# Swapping side chains on a nanobody against an Actinospica DUF5130 protein

The starting design is a 125-residue nanobody that rests mainly on its CDR3 loop, laid across a helix and neighbouring strands of the target, a DUF5130 family protein from Actinospica. Every structure and binding outcome here is a computational prediction, not a measurement.

Target sequence: MAPGEATVIESAQIQRAIKIAEKRTGLNWSVFVGDLGAEPRAEALARHGALGPAAAESVLLAVDPAKHRLEIVTGSRARKRLDDRSCALAAASMAGTFAVRDLDGGIARGILALVEHVRRG

Starting nanobody: QVQLVESGGGSVQAGGSLRLSCAASGRTFSIYAMAWFRQAPGKERENVAVINWGDGSTYYAESVKGRFTISRDNAKNTVYLQMNSLKPEDTAVYYCAALEVITTRVRDPSMYAYWGQGTQVTVSS

Computed backbone of the complex, before any changes:
Amino acid sequence: MAPGEATVIESAQIQRAIKIAEKRTGLNWSVFVGDLGAEPRAEALARHGALGPAAAESVLLAVDPAKHRLEIVTGSRARKRLDDRSCALAAASMAGTFAVRDLDGGIARGILALVEHVRRG
Amino acid sequence: QVQLVESGGGSVQAGGSLRLSCAASGRTFSIYAMAWFRQAPGKERENVAVINWGDGSTYYAESVKGRFTISRDNAKNTVYLQMNSLKPEDTAVYYCAALEVITTRVRDPSMYAYWGQGTQVTVSS
Repeated sequence: MAPGEATVIESAQIQRAIKIAEKRTGLNWSVFVGDLGAEPRAEALARHGALGPAAAESVLLAVDPAKHRLEIVTGSRARKRLDDRSCALAAASMAGTFAVRDLDGGIARGILALVEHVRRG
Repeated sequence: QVQLVESGGGSVQAGGSLRLSCAASGRTFSIYAMAWFRQAPGKERENVAVINWGDGSTYYAESVKGRFTISRDNAKNTVYLQMNSLKPEDTAVYYCAALEVITTRVRDPSMYAYWGQGTQVTVSS
């Protein structure tokens, strides 16, 4: 991609999935797509921390499609309702989607699958 | 990283117009939207308008709808805010901001990673 032409992930599918997820769970959902660098978990944690006051109720999907890396980070309150095992299973399922080259659809389906594992306290 | 520089602020009488510009430079690869916020003395920063970087879709605060227009020029990496029919209530520092994540909370200033230094708009009676 050329600098300045931005990365427009024309993300209608992802936006729709986020809206569904927020309505059904009451949690905040965000997606970053881009370079996660050499330490993708550390980068995802930093980006999750930058989500502002609601980070504790937030789920971030951080996707590096070029390197086939995906990290799912949950805030402290979100983690009580969506555990790390469920996130790891969703991440593994979504990795197969990168190979199919339907990135937006794969992310959207991964979000909706995660929603099914969110506990209603 | 991304640097944002606003320009175009100034003083006008009520009913007048101003056009703000926000030039983005640096790595703009991961910008999903750009927005204008404003902050009046003693008040919290509030969203004025948002433009999706890709498809150009827009959002406007109700207080400015019909009077302000956000637009972009991708070739120049620049976002504009055309402000018509200005009122004394529009007096504020106007900030340009850039969004680096996909989110439904595009009006929340805490979601924005990059900010300009601000440009003053003053509307006198």

Numbering runs sequentially along each chain rather than following an antibody scheme, and every swap is in the binder.

In CDR3, Glu100 forms a salt bridge with target Arg47 and lies against target Phe32. Binder Ile102 nestles among target Ser11, Ile14, Gln15 and Val31, making a backbone hydrogen bond with Val31. Binder Thr104 hydrogen-bonds to Glu22 on the target helix, and binder Arg105 touches target Asn28. From CDR1 and CDR2, Tyr32 and Trp53 reach the target's Val33 backbone and Val8, respectively.

## Ser30 to Trp

Can you tell whether Ser30 to Trp, in CDR1, damages the interface?

Prediction: No, binding likely holds. Serine only grazes the target, whereas the large indole ring lies against target Met1, Thr7, Ile9, Val33 and Gly34. The extra contact brings no clear gain, so the starting design stays.

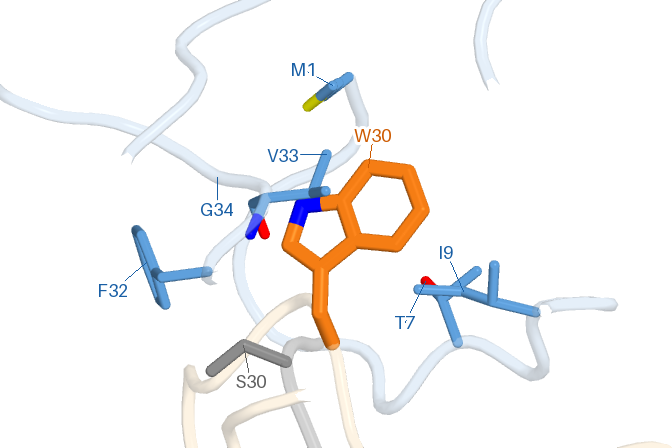
Ser30 to Trp near target Met1, Thr7, Ile9 and Val33, with the old side chain gray, the new one orange and target residues blue. In every panel, a dashed line is a polar contact in that particular model; the discussion ignores those that don't recur across predictions.

## Phe29 to Ser, Ser110 to Ala, Met111 to Tyr

True or false: these three swaps strengthen binding.

Prediction: True, binding improves, and this mutant becomes the best design so far. In CDR3, Tyr111 settles against target Leu51, which methionine only brushed; Ala110 stays peripheral, and Ser29 in CDR1 has no steady contact. The pose shifts, bringing binder Val101 onto target Phe32 and letting binder Arg105 hydrogen-bond to target Asn28. An aromatic ring suits leucine's nonpolar surface, but no swap can be credited alone.

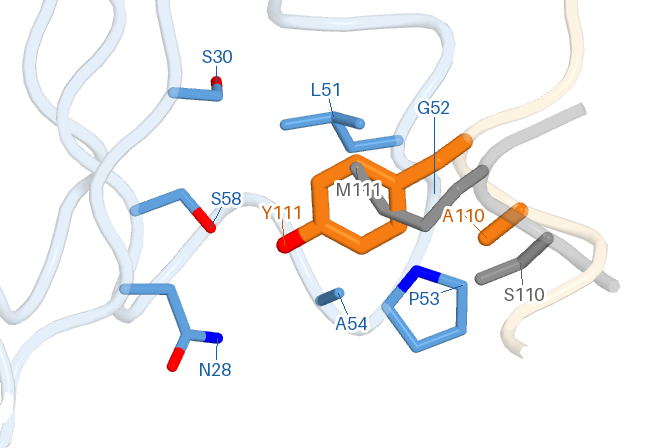
Met111 to Tyr and Ser110 to Ala near target Asn28, Leu51 and Ser58.

## Ser30 to Asn, Asn52 to Lys, Ala113 to Gln

Is this trio tolerated without loss of affinity?

Prediction: Yes, with affinity about unchanged. Asn30 lies against target Phe32, and the longer Lys52 in CDR2 hydrogen-bonds to target Gln15, where the old residues made only glancing contact. Position 113 stays off the interface. None of the swaps is kept.

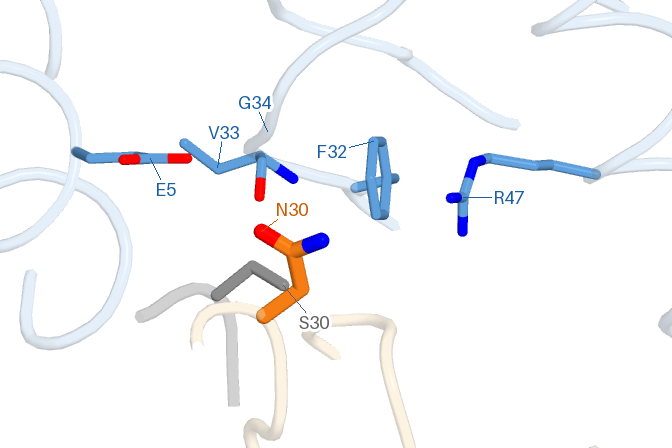
Ser30 to Asn near target Phe32, Val33 and Gly34.

## Ser30 to Asn alone

Is Ser30 to Asn by itself likely to gain or lose affinity?

Prediction: Likely neither. Asparagine again reaches target Phe32 more fully than serine does, but this small contact seems to add little. The best design so far keeps serine.

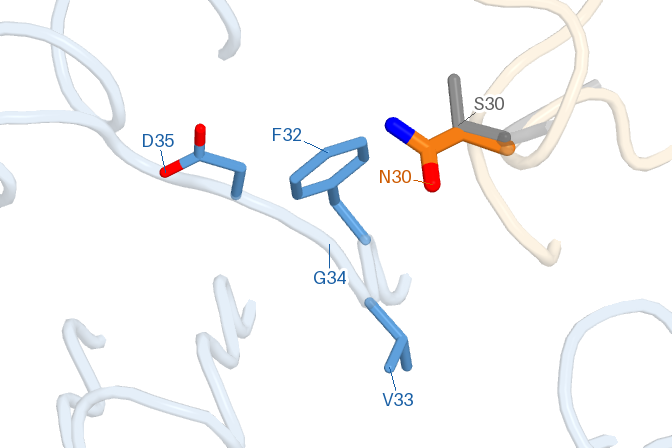
Ser30 to Asn beside target Phe32, Val33, Gly34 and Asp35.

## Val101 to Leu

Would you say Val101 to Leu, in CDR3, harms the interface?

Prediction: No, it likely benefits binding, and the swap is kept. Valine sits on target Ser30, Val31 and Phe32; leucine retains Ser30 and Phe32. With no new partner to explain the gain, a plausible inference is that leucine's longer shape, branching farther from the backbone, fits this strand surface better.

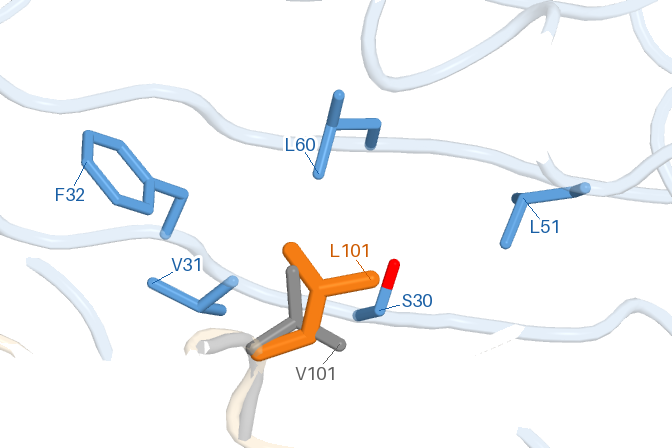
Val101 to Leu near target Ser30, Val31, Phe32 and Leu51.

## Asn52 to His, Leu101 to Ile, Thr103 to Pro

True or false: this combination tightens binding.

Prediction: False; binding gets much weaker, and the mutant is dropped. Ile101 only skims the target Ser30 and Phe32 that leucine covered, and His52 has no steady partner. Pro103 touches as lightly as threonine, but its ring restricts the backbone and may distort CDR3. Binder Thr104 also loses its hydrogen bond to target Glu22.

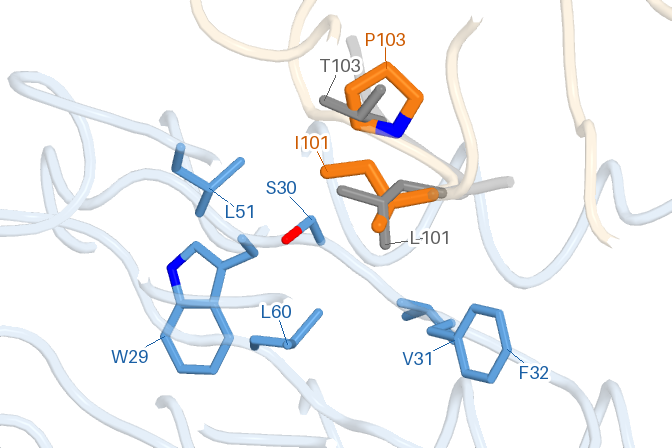
Leu101 to Ile and Thr103 to Pro near target Trp29, Ser30 and Phe32.

## Arg27 to Gly, Thr104 to His, Tyr111 to Asp

Can the binder take these swaps without losing affinity?

Prediction: No, it loses a great deal, so they are discarded. Gly27 in CDR1 gives up arginine's salt bridge with target Asp35. His104 trades the hydrogen bond to target Glu22 for contact with Ile18, and charged Asp111 hardly meets the nonpolar target Leu51. The pose shifts, and any of these losses could contribute.

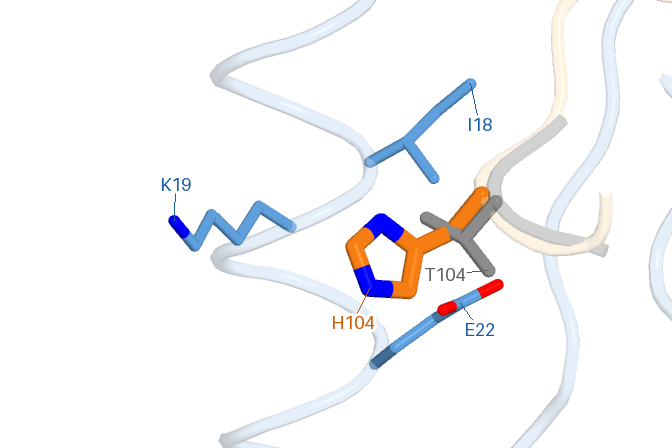
Thr104 to His near target Ile18, Lys19 and Glu22.

## Ile102 to Trp, Thr104 to His, Arg105 to Thr

Should this CDR3 mutant gain or lose affinity?

Prediction: It likely loses heavily, and is set aside. No reliable bound arrangement emerges, so the new contacts are unknown. Ile102 fitted among target Ser11, Ile14, Ile18 and Val31, where tryptophan may be too bulky, and the threonine that bonded to target Glu22 is gone too.

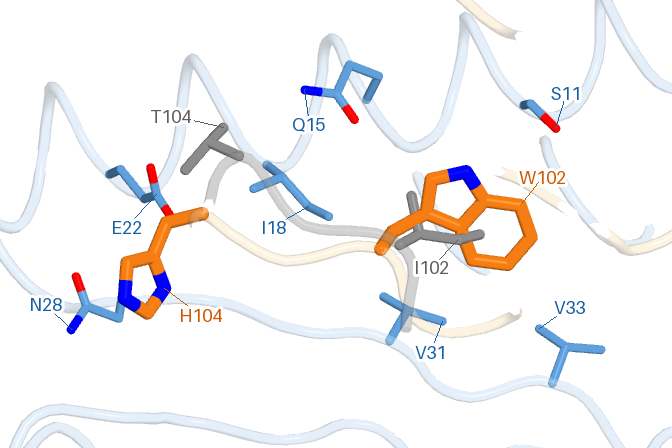
Ile102 to Trp and Thr104 to His, with target Ile18, Glu22 and Val31.

## Ser30 to Asn, Asn52 to Lys, Val106 to Leu

Do these swaps damage the interface?

Prediction: No, binding likely benefits, and all three are carried forward. Asn30 meets target Phe32 and Lys52 bonds to target Gln15, as in the earlier mutant that gained nothing. Position 106 in CDR3 has no steady target contact as valine or leucine. The contacts leave the gain unexplained; Leu106 might act indirectly, or the now-present Leu101 might matter.

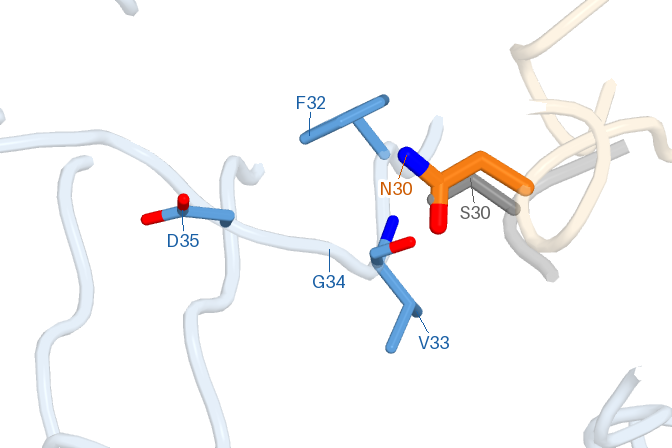
Ser30 to Asn against target Phe32, with Gly34 and Asp35 also drawn.

## Ser29 to Ile, Thr104 to Arg, Arg105 to Ser

True or false: these changes strengthen binding.

Prediction: False; binding weakens, and they are not kept. Ile29 reaches target Met1, but Arg104 loses the hydrogen bond to target Glu22 and brings its positive charge close to target Lys19, a likely repulsion. Short Ser105 lacks arginine's bond to target Asn28, and the salt bridge to target Asp35 also disappears.

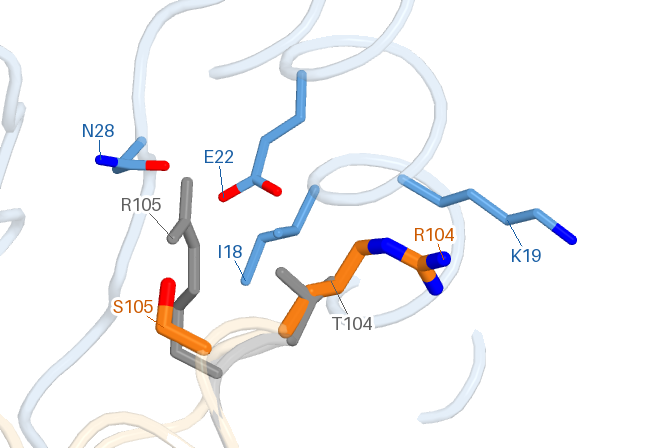
Thr104 to Arg and Arg105 to Ser near target Lys19, Glu22 and Asn28.

## Arg27 to Ala, Ser29 to Leu, Tyr111 to Leu

Are these three swaps tolerated with affinity intact?

Prediction: No, affinity falls, and the best design so far stands. Leu29 picks up target Ala6, and Leu111 covers target Leu51 as tyrosine did. Ala27, however, cannot pair with target Asp35. That missing salt bridge is a plausible cause, though it is not tested alone.

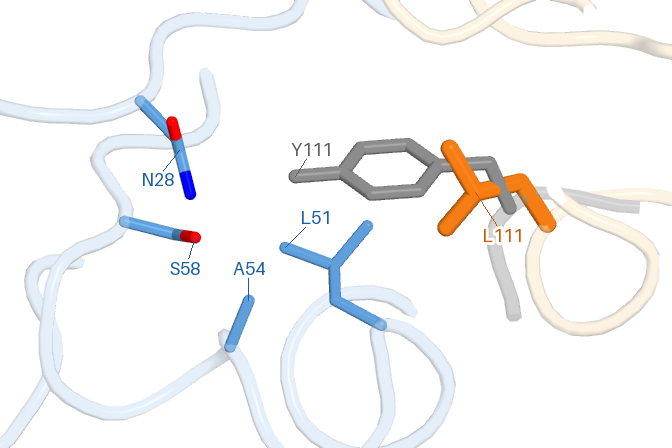
Tyr111 to Leu near target Asn28, Leu51 and Ala54.

## Thr104 to Tyr

Is Thr104 to Tyr more likely to raise or lower affinity?

Prediction: Likely to lower it, so threonine stays. The ring lies on target Ile18 and Lys19 but gives up the hydrogen bond to target Glu22, and a new salt bridge from binder Arg105 to Glu22 does not make up the difference. Histidine and arginine lost that bond too, suggesting that threonine's short reach places its hydroxyl well.

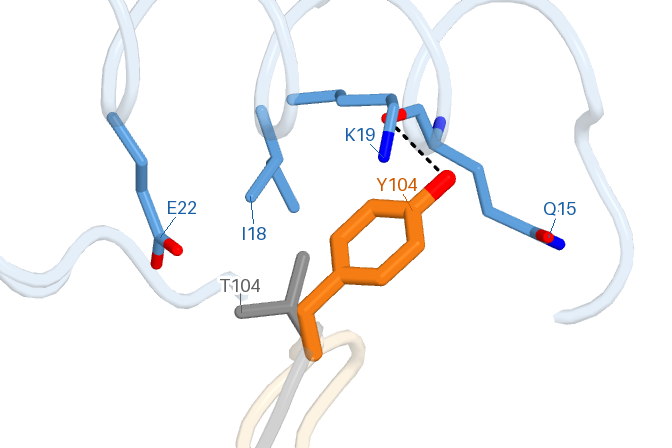
Thr104 to Tyr near target Ile18, Lys19 and Glu22.

## Thr103 to Gln

Can you tell whether Thr103 to Gln hurts the interface?

Prediction: Yes, binding likely suffers greatly, and the swap is dropped. Threonine only brushes target Ile18, Trp29 and Ser30, while glutamine presses on Ser30. Its neighbours rearrange: binder Ile102 leaves target Ile18, and binder Thr104 no longer lies snugly against target Glu22. Thr103 may therefore matter by shaping the loop, which also fits the proline mutant.

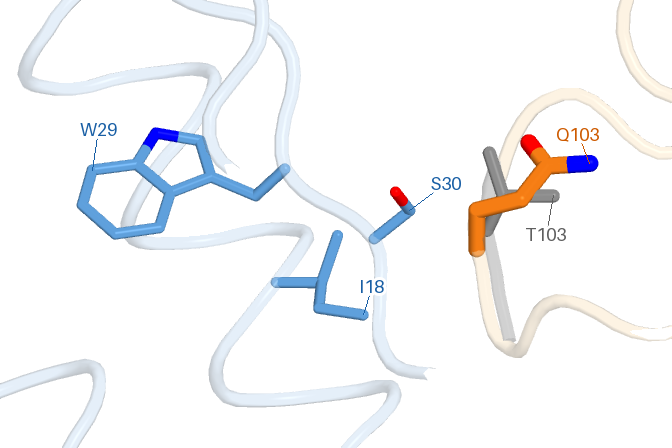
Thr103 to Gln near target Ile18, Trp29 and Ser30.

## Leu101 to Gln, Ile102 to Val, Ala110 to Gly

True or false: this CDR3 trio improves binding.

Prediction: False; binding becomes far weaker, and the mutant is discarded. Polar Gln101 hydrogen-bonds to target Ser30 but leaves Phe32. Smaller Val102 keeps the backbone bond to target Val31, yet its packing moves from Ile14 and Val31 to Ile9. Gly110 stays marginal, like alanine. A poorer nonpolar fit probably contributes.

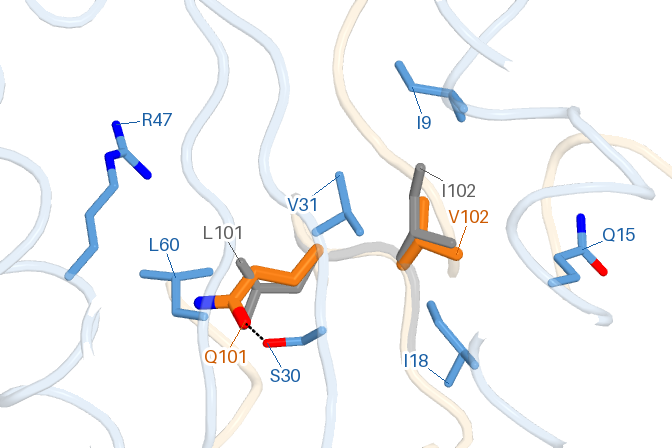
Ile102 to Val and Leu101 to Gln near target Ile9, Ile18, Ser30 and Val31.

## Asn30 to Ser, Glu100 to Tyr, Leu101 to Trp

Does affinity survive these swaps?

Prediction: No, it drops steeply, and none is kept. Trp101 spreads beyond target Ser30 and Phe32 onto Arg47, Leu51 and Leu60, but uncharged Tyr100 forfeits the salt bridge with Arg47. The pose shifts, binder Ser30 bonds to target Glu5 instead of touching Phe32, and binder Arg27 loses target Asp35. Broader contact apparently cannot offset these changes.

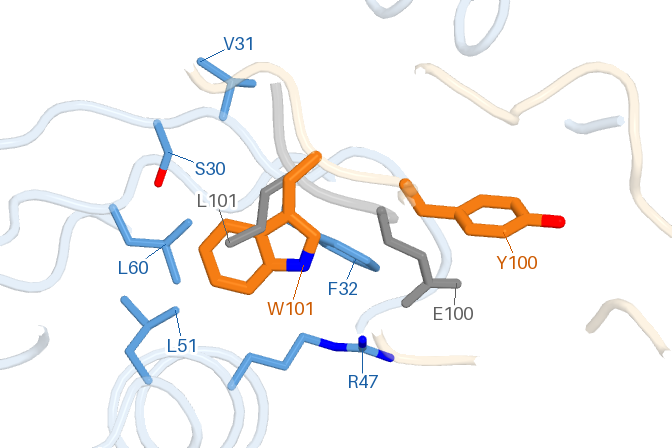
Leu101 to Trp and Glu100 to Tyr near target Phe32, Arg47 and Leu51.

## What this target wants from a binder

The best design overall carries Phe29 to Ser, Ser30 to Asn, Asn52 to Lys, Val101 to Leu, Val106 to Leu, Ser110 to Ala and Met111 to Tyr. It is predicted to bind far better than the start, with a confidently modelled interface.

Final nanobody: QVQLVESGGGSVQAGGSLRLSCAASGRTSNIYAMAWFRQAPGKERENVAVIKWGDGSTYYAESVKGRFTISRDNAKNTVYLQMNSLKPEDTAVYYCAALELITTRLRDPAYYAYWGQGTQVTVSS

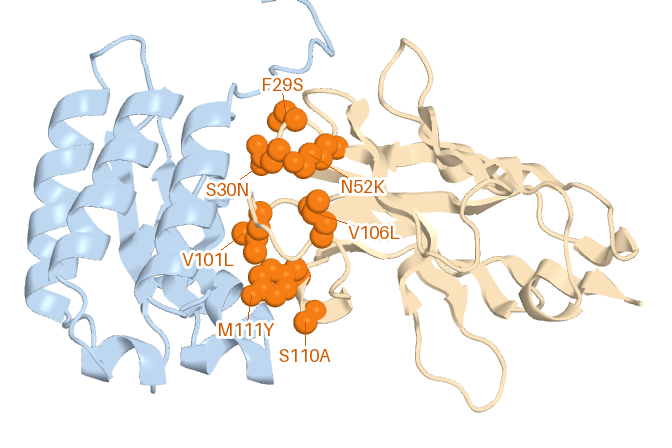
The final complex, with the target pale blue, the binder pale orange and side chains that differ from the start as orange spheres.

The predictions favor a closely fitted CDR3: leucine at 101 on target Ser30 and Phe32, isoleucine at 102 among target Ile14, Ile18 and Val31, and threonines at 103 and 104, the latter bonding to target Glu22. Single swaps support the choices at 101, 103 and 104.

On evidence from combined swaps, they also favor keeping binder Glu100 and Arg27 opposite target Arg47 and Asp35, binder Arg105 at target Asn28, and Tyr111 over target Leu51. Binder Tyr32 and Lys52 add hydrogen bonds to target Gln15, while position 30 tolerates varied side chains.

The predictions discourage bulky residues at binder positions 102 to 104, proline at 103, positive charge near target Lys19, and trading salt bridges or the Glu22 hydrogen bond for a larger contact surface.